Mutations in a minibinder against a Methanobacterium HEPN domain-containing protein

The target is a HEPN domain-containing protein from Methanobacterium, or possibly one domain of it.

Target sequence: MNYNRYKKGNIVQICIDYELIEKELKESRYDLESAENSIKSGNYKWAIVQSYYSMFHAFRGLLFSRGYKEKSHSGLKFAIKNLFVNYGIISDDIFLDFDAAMKAREMADYSYIYDEKIALDIIESSKKLINEVESSF

Starting binder sequence: SIEEALEEILENGTDVEEMEDAIVEVKDEIMDIARALRAAGDPDAIEEAYKLYGANFALDKALDIPFEIGYNEEAIELIKEKVSEALEALQ

Modelled complex:
């Protein structure tokens, strides 16, 4: 992928740093564990937010592995689509799950629309996404 | 403090790239504190963590603005609106 095409997409080139990649994957797993604990406590808004961040950090680690860093969440989504999904490295279904999780987080925070069903769906999406990301290494 | 850093962006922000860097720094601090509070697990800590995540979400939207409309003066204005929302969430 040509780095210069992504300047307008808020993506910058970075040195590949395996410690940084591992840190992002660890944060992803931590956020997923936190979301599962939030479900047990009945904190469905919190579970949605945490499972979204779990997905975000997994994708961020994947992007770092190609020597790029996002400046924004939309920039990350755009980069994952163009560098991984379009090449079949990450499935369309997992990408749609990420987009759905972004919307669910927004609905929970701004529209106060959240419940156990939504939280469980996003947690399941996060598990699948993390597994697919880790398998792509 | 988080509030002081956000107030500085509102008052003195005139460059989108500098504002982005400052916002990213604040978001990192917000997330570190929120995770620690959530790990502590008591109801008061969880409530405070919710305020921090709310602020962080407004700042997420601030960082999307240059991606959506470019690095221009309109973006500065919209970013400041989101920074103001983040400050309100911390109340």
């Amino acid at each position: 992928m040509n780095y210069n095409r992504y300047k307008k997409g808020n993506i910058v080139q970075i040195c590949i740093d395996y410690e940084l990649i591992e840190k992002e994957l660890k944060e992803s797993r931590y956020d997923l564990e936190s979301a599962e604990n939030s479900i047990k406590s009945g904190n469905y808004k919190w579970a949605i937010v945490q499972s979204y961040y779990s997905m975000f950090h997994a994708f961020r680690g994947l992007l770092f592995s190609r020597g790029y860093k996002e400046k924004s969440h939309s920039g990350l989504k755009f980069a994952i689509k163009n560098l991984f999904v379009n090449y079949g490295i990450i499935s369309d279904d997992i990408f749609l799950d990420f987009d759905a999780a972004m919307k669910a987080r927004e609905m929970a925070d701004y529209s106060y629309i959240y419940d156990e069903k939504i939280a469980l769906d996003i947690i399941e999406s996060s598990k699948k996404l993390i597994n697919e990301v880790e398998s792509s290494f | 403090s988080i509030e002081e850093a956000l107030e500085e962006i509102l008052e003195n922000g005139t460059d989108v790239e500098e504002m982005e860097d400052a916002i990213v720094e604040v978001k990192d601090e917000i997330m570190d504190i929120a995770r620690a509070l959530r790990a502590a697990g008591d109801p008061d800590a969880i409530e405070e963590a919710y305020k921090l995540y709310g602020a962080n979400f407004a700042l997420d939207k601030a960082l999307d603005i240059p991606f959506e409309i470019g690095y221009n003066e309109e973006a500065i204005e919209l970013i400041k609106e989101k920074v103001s929302e983040a400050l309100e969430a911390l109340q």

Every structure here is a prediction, and every binding outcome is inferred from those structures, not measured.

The first candidate changes the binder from A to E at position 36, N to E at 56 and D to S at 60. Predicted affinity is much higher. In helix 3, E56 keeps the hydrogen bond to target Y53 and also reaches target H73. S60 gives up the aspartate's salt bridge with target R105, instead packing against target S72 and H73 and bonding to the H73 backbone. Position 36 has no steady contact either way. The pose shifts, and no single mutation can be credited. All three are carried forward.

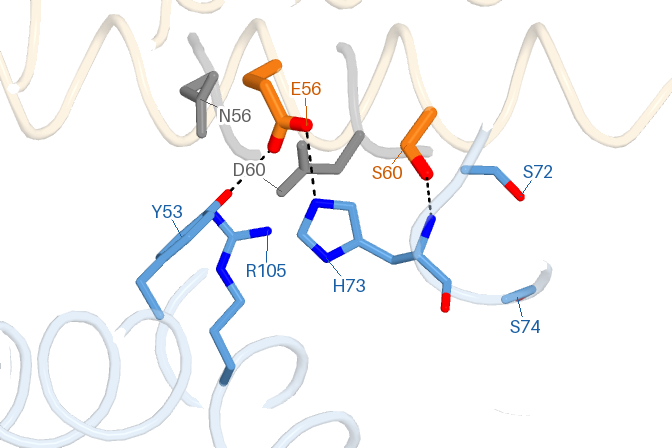
D to S at 60 and N to E at 56 near target Y53, S72, H73 and R105, with old side chains gray, new ones orange and target residues blue. These views use one predicted model apiece and draw its polar contacts as dashes; only those that persist from model to model count as bonds in the text.

Combining K to F at position 27, D to E at 28 and F to N at 67 scores far below the best design so far. F27 packs on target H73, and N67 trades some packing for a hydrogen bond to target N10. E28 adds a salt bridge with target R60 but lies near the like-charged target E70. That repulsion or the loss of the ring at 67 may outweigh the gains.

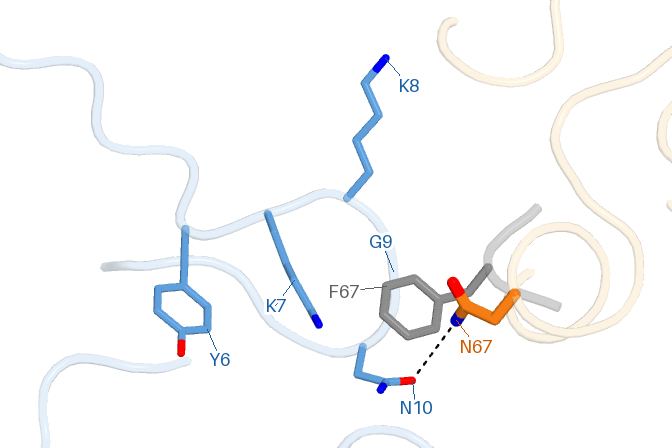
F to N at 67 beside target K8, G9 and N10.

With D to N at position 28 and F to H at 67, predicted affinity is about unchanged. N28 loses the salt bridge to target K69, which therefore seems dispensable. H67 packs on target K8 and N10 and bonds to the backbone of target K7, so a polar ring appears able to stand in for phenylalanine. Neither mutation is kept.

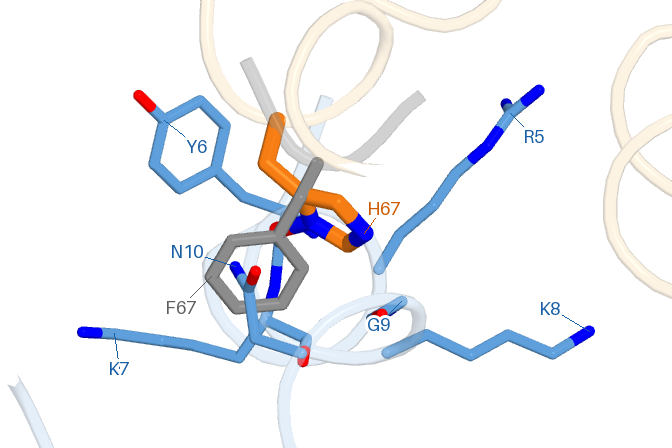
F to H at 67 beside target K7, K8 and N10.

The calculation favors the next candidate, L to I at position 6 with M to F at 31. In helix 2, M31 packs only on target Y53, whereas F31 also meets target F56 and H57. A broad, rigid ring plausibly suits this aromatic patch better than a flexible chain. Position 6, in helix 1, has no steady target contact, making F31 the likelier cause, though it is not tested alone. Both mutations join the best design so far.

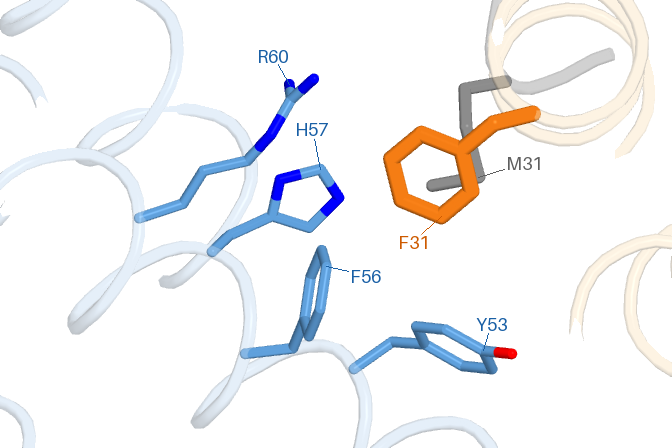
M to F at 31 against target Y53, F56 and H57.

A to R at position 39, E to N at 56 and L to Y at 63 together are expected to give a much weaker binder. R39 gains a salt bridge with target E27, N56 bonds to target Y53 and H73, and Y63 retains the leucine's packing on target K71 and S72. Binder E20 loses its salt bridge with target K71, but the contacts do not explain so large a drop.

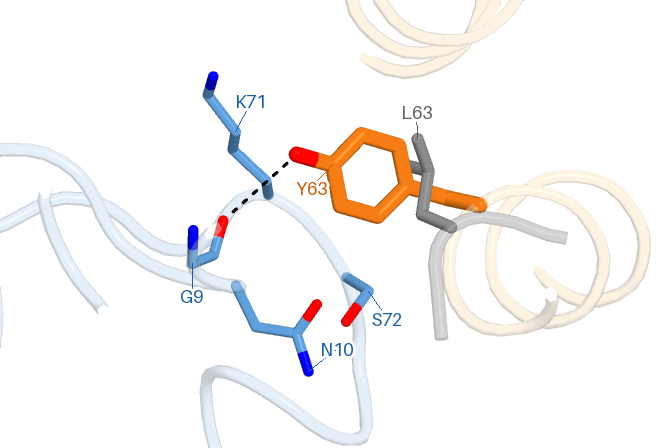
L to Y at 63 near target G9, N10, K71 and S72.

Changing D to E at position 28, R to T at 35 and E to R at 56 is strongly disfavored by the calculation. The complex cannot be modelled with confidence, so the new contacts are unknown. The original residues pair with target K69, E24 and H73, respectively. Arginine at 56 may fit poorly in a region that also holds target R105, but the cause is unresolved.

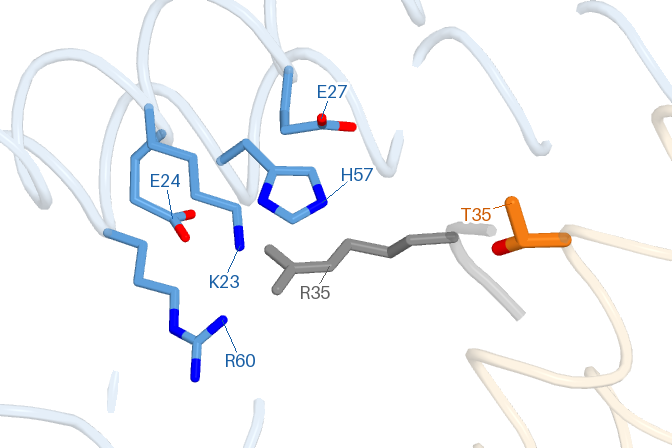
R to T at 35 near target E24, H57 and R60.

The pairing of R to E at position 35 with F to M at 67 is predicted to be harmless, but brings no gain and is not kept. R35 forms a salt bridge with target E24 while lying near positive target K23 and R60. E35 bonds to target H57 while lying near negative target E27 and D31. These mixed surroundings may explain why either charge serves. M67 still packs, now on target R5 and G9.

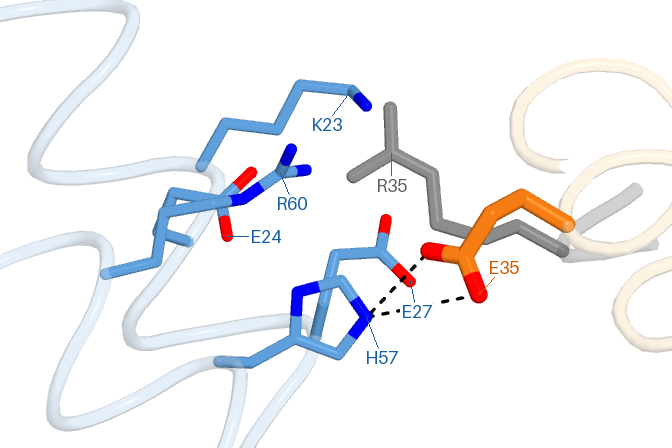
R to E at 35 among target K23, E24, E27, H57 and R60.

A candidate with Y to F at position 50, E to M at 56 and D to N at 64 scores far below the best design so far. Its placement on the target is uncertain. The mutations remove the hydroxyl of Y50, which bonds to target Q50, and the carboxylates that bond to target H73 from 56 and to target N10, S72 and S74 from 64. Disturbing these polar anchors together may be too costly.

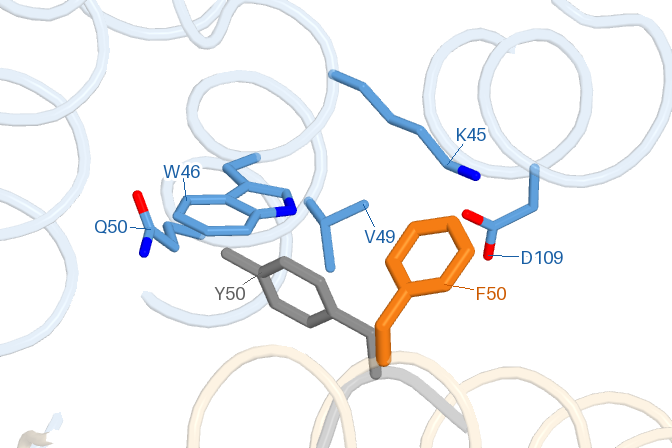
Y to F at 50, laid onto the earlier design's pose, near target W46, V49 and Q50.

Predicted affinity is lower after E to D at position 8 and R to G at 38. Position 8 has no steady target contact in either form. R38, in helix 2, forms salt bridges with target E27 and D31, packs on target Y30 and makes a backbone hydrogen bond with it. G38 retains none of this, and glycine tends to destabilize helices, so it is the probable source of the loss.

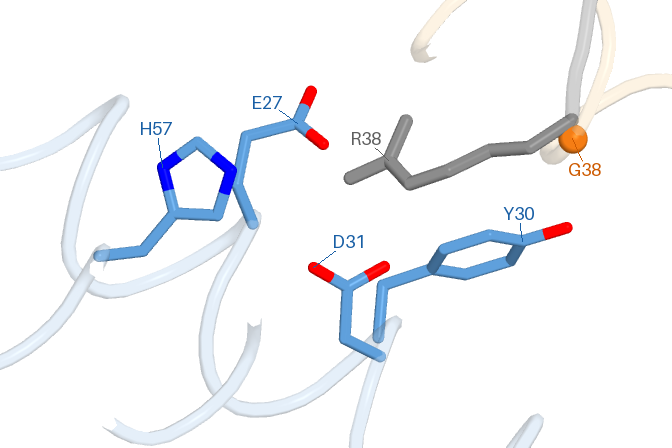
R to G at 38 facing target E27, Y30 and D31.

Mutating R to E at position 38 and F to E at 67 is predicted to be harmful. E38 packs on target W46, but the arginine's salt bridges give way to a like charge near target D31. E67 keeps packing on target K8 and loses target N10. The result fits a preference for positive charge at 38, although position 67 may contribute.

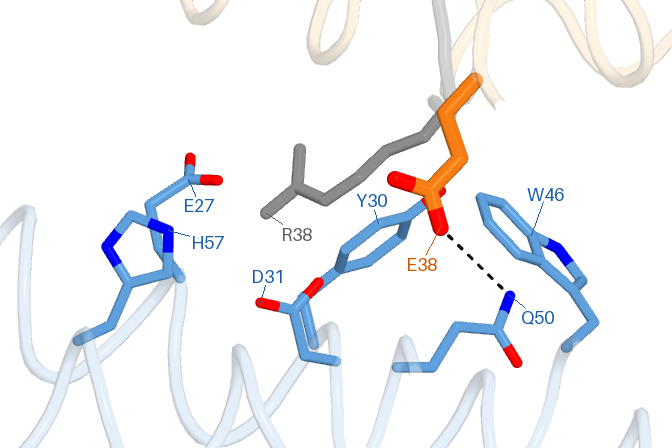
R to E at 38 near target E27, Y30, D31 and W46.

The set of F to K at position 57, S to D at 60 and D to N at 64 is disfavored by the calculation. K57 gains salt bridges with target E106 and D109, but sits near positive target R105 and loses the ring's packing on target H73 and M102. D60 keeps the serine's contacts, while N64 retains only a marginal contact with target S74. The new salt bridges apparently do not repay the lost packing and hydrogen bonds.

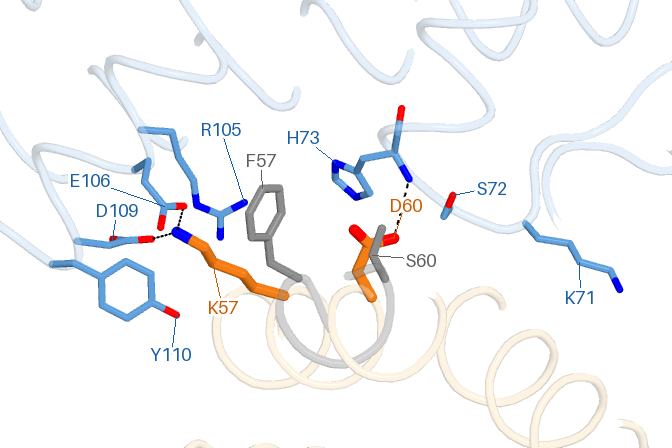
F to K at 57 and S to D at 60 near target S72, H73, R105, E106 and D109.

With K to L at position 27, E to W at 56 and F to E at 67, predicted affinity is much lower. No reliable arrangement of the complex emerges. Leucine cannot repeat the lysine's hydrogen bond to the backbone of target K71, and tryptophan may be too bulky beside target H73. Since E67 is compatible with a modelled interface in an earlier candidate, the other mutations draw more suspicion.

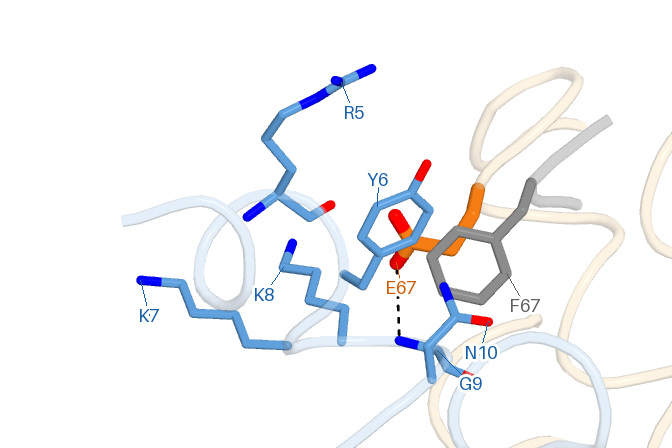
F to E at 67 beside target K8, G9 and N10.

E to L at position 17 with E to A at 56 is expected to make a far weaker binder. E17, in helix 2, loses its salt bridge with target K7, and E56 its hydrogen bond to target H73. Neither replacement makes a steady contact, and binder F31 and R35 also lose interactions. Alanine adds no bulk, which suggests that a lost polar contact can matter here even without crowding, though the share of E17 is unknown.

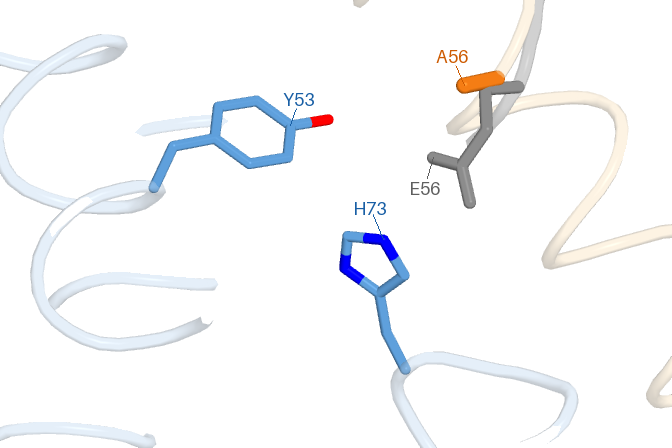
E to A at 56 near target Y53 and H73.

The calculation strongly disfavors D to N at position 64 combined with Y to W at 71. N64 still bonds to target S74 but no longer to target N10 or S72. Binder position 71, in a loop, goes from grazing target K7 to having no steady contact. The likelier cause is at 64, where a charged carboxylate should accept hydrogen bonds more strongly than a neutral amide.

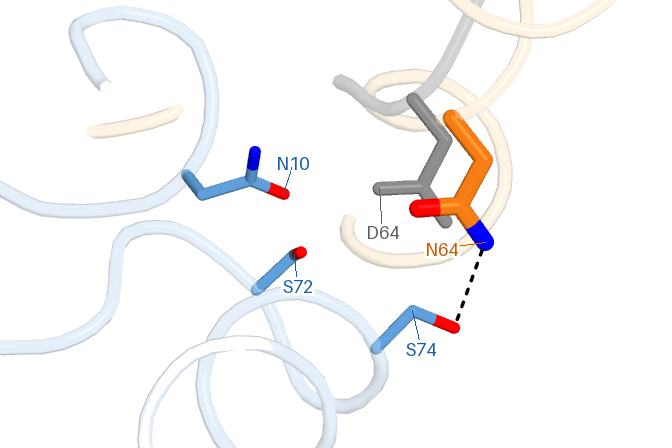
D to N at 64 among target N10, S72 and S74.

Introducing F to D at position 31, R to E at 38 and F to D at 67 lowers predicted affinity sharply. D31 on the binder gains a salt bridge with target R60, but abandons the aromatic patch and approaches negative target E27. E38 keeps contact with target Y30 yet again lies near target D31, and D67 packs only on target G9. Lost packing and charge repulsion probably both contribute.

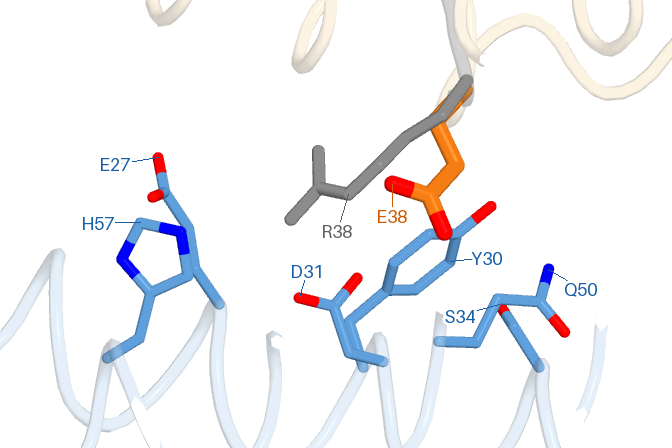
R to E at 38 beside target E27, Y30 and D31.

Together, K to Q at position 27, F to P at 57 and D to N at 64 are predicted to be very harmful. Q27 loses the hydrogen bond to the backbone of target K71. P57 packs only on target R105, giving up target H73, M102 and E106, and proline may distort helix 3. N64 here keeps the aspartate's bonding partners, so any cost at that position would lie in the strength of those bonds or the missing charge.

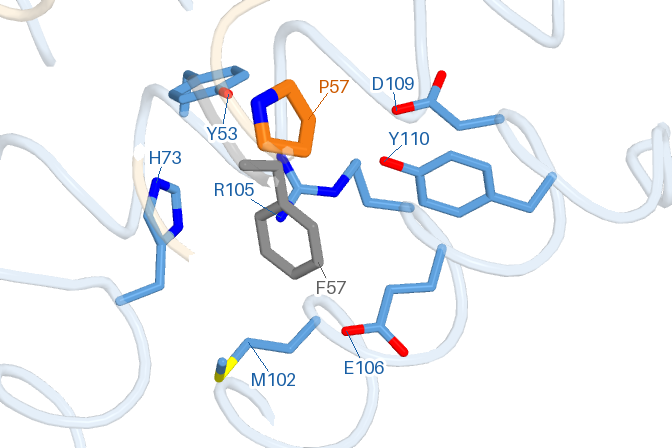
F to P at 57 near target H73, M102, R105 and E106.

The best design overall is the fourth candidate, with a confidently modelled interface and much higher predicted affinity than the start. It carries L to I at position 6, M to F at 31, A to E at 36, N to E at 56 and D to S at 60.

Final binder sequence: SIEEAIEEILENGTDVEEMEDAIVEVKDEIFDIARELRAAGDPDAIEEAYKLYGAEFALSKALDIPFEIGYNEEAIELIKEKVSEALEALQ

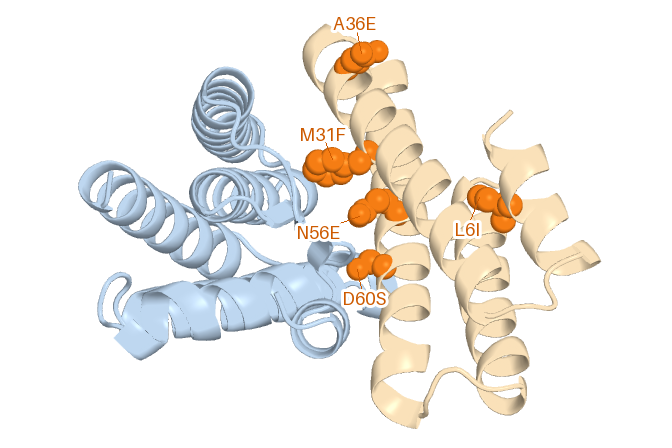
The final complex, with the target pale blue, the binder pale orange and side chains that differ from the start as orange spheres.

The predictions favor an interface carried by binder helices 2 and 3, although every mutation is assessed alongside others. Aromatic side chains are preferred at 31, against target Y53, F56 and H57, and at 57, against target H73, M102 and R105. Position 38 favors arginine facing target E27 and D31. Glutamate at 56 and aspartate at 64 supply hydrogen bonds around target S72, H73 and S74, and every candidate replacing either scores lower. Serine at 60 fits the same region. With less evidence, Y50 is worth keeping against target W46 and Q50, as are E17 near target K7 and K27 near target K71.

There is more freedom at 35, which accepts either charge, and at 67, where phenylalanine, histidine or methionine can pack. The calculation disfavors candidates with acidic residues at 31, 38 or 67, glycine or proline at the helical contact positions tried, or new salt bridges gained at the expense of aromatic packing.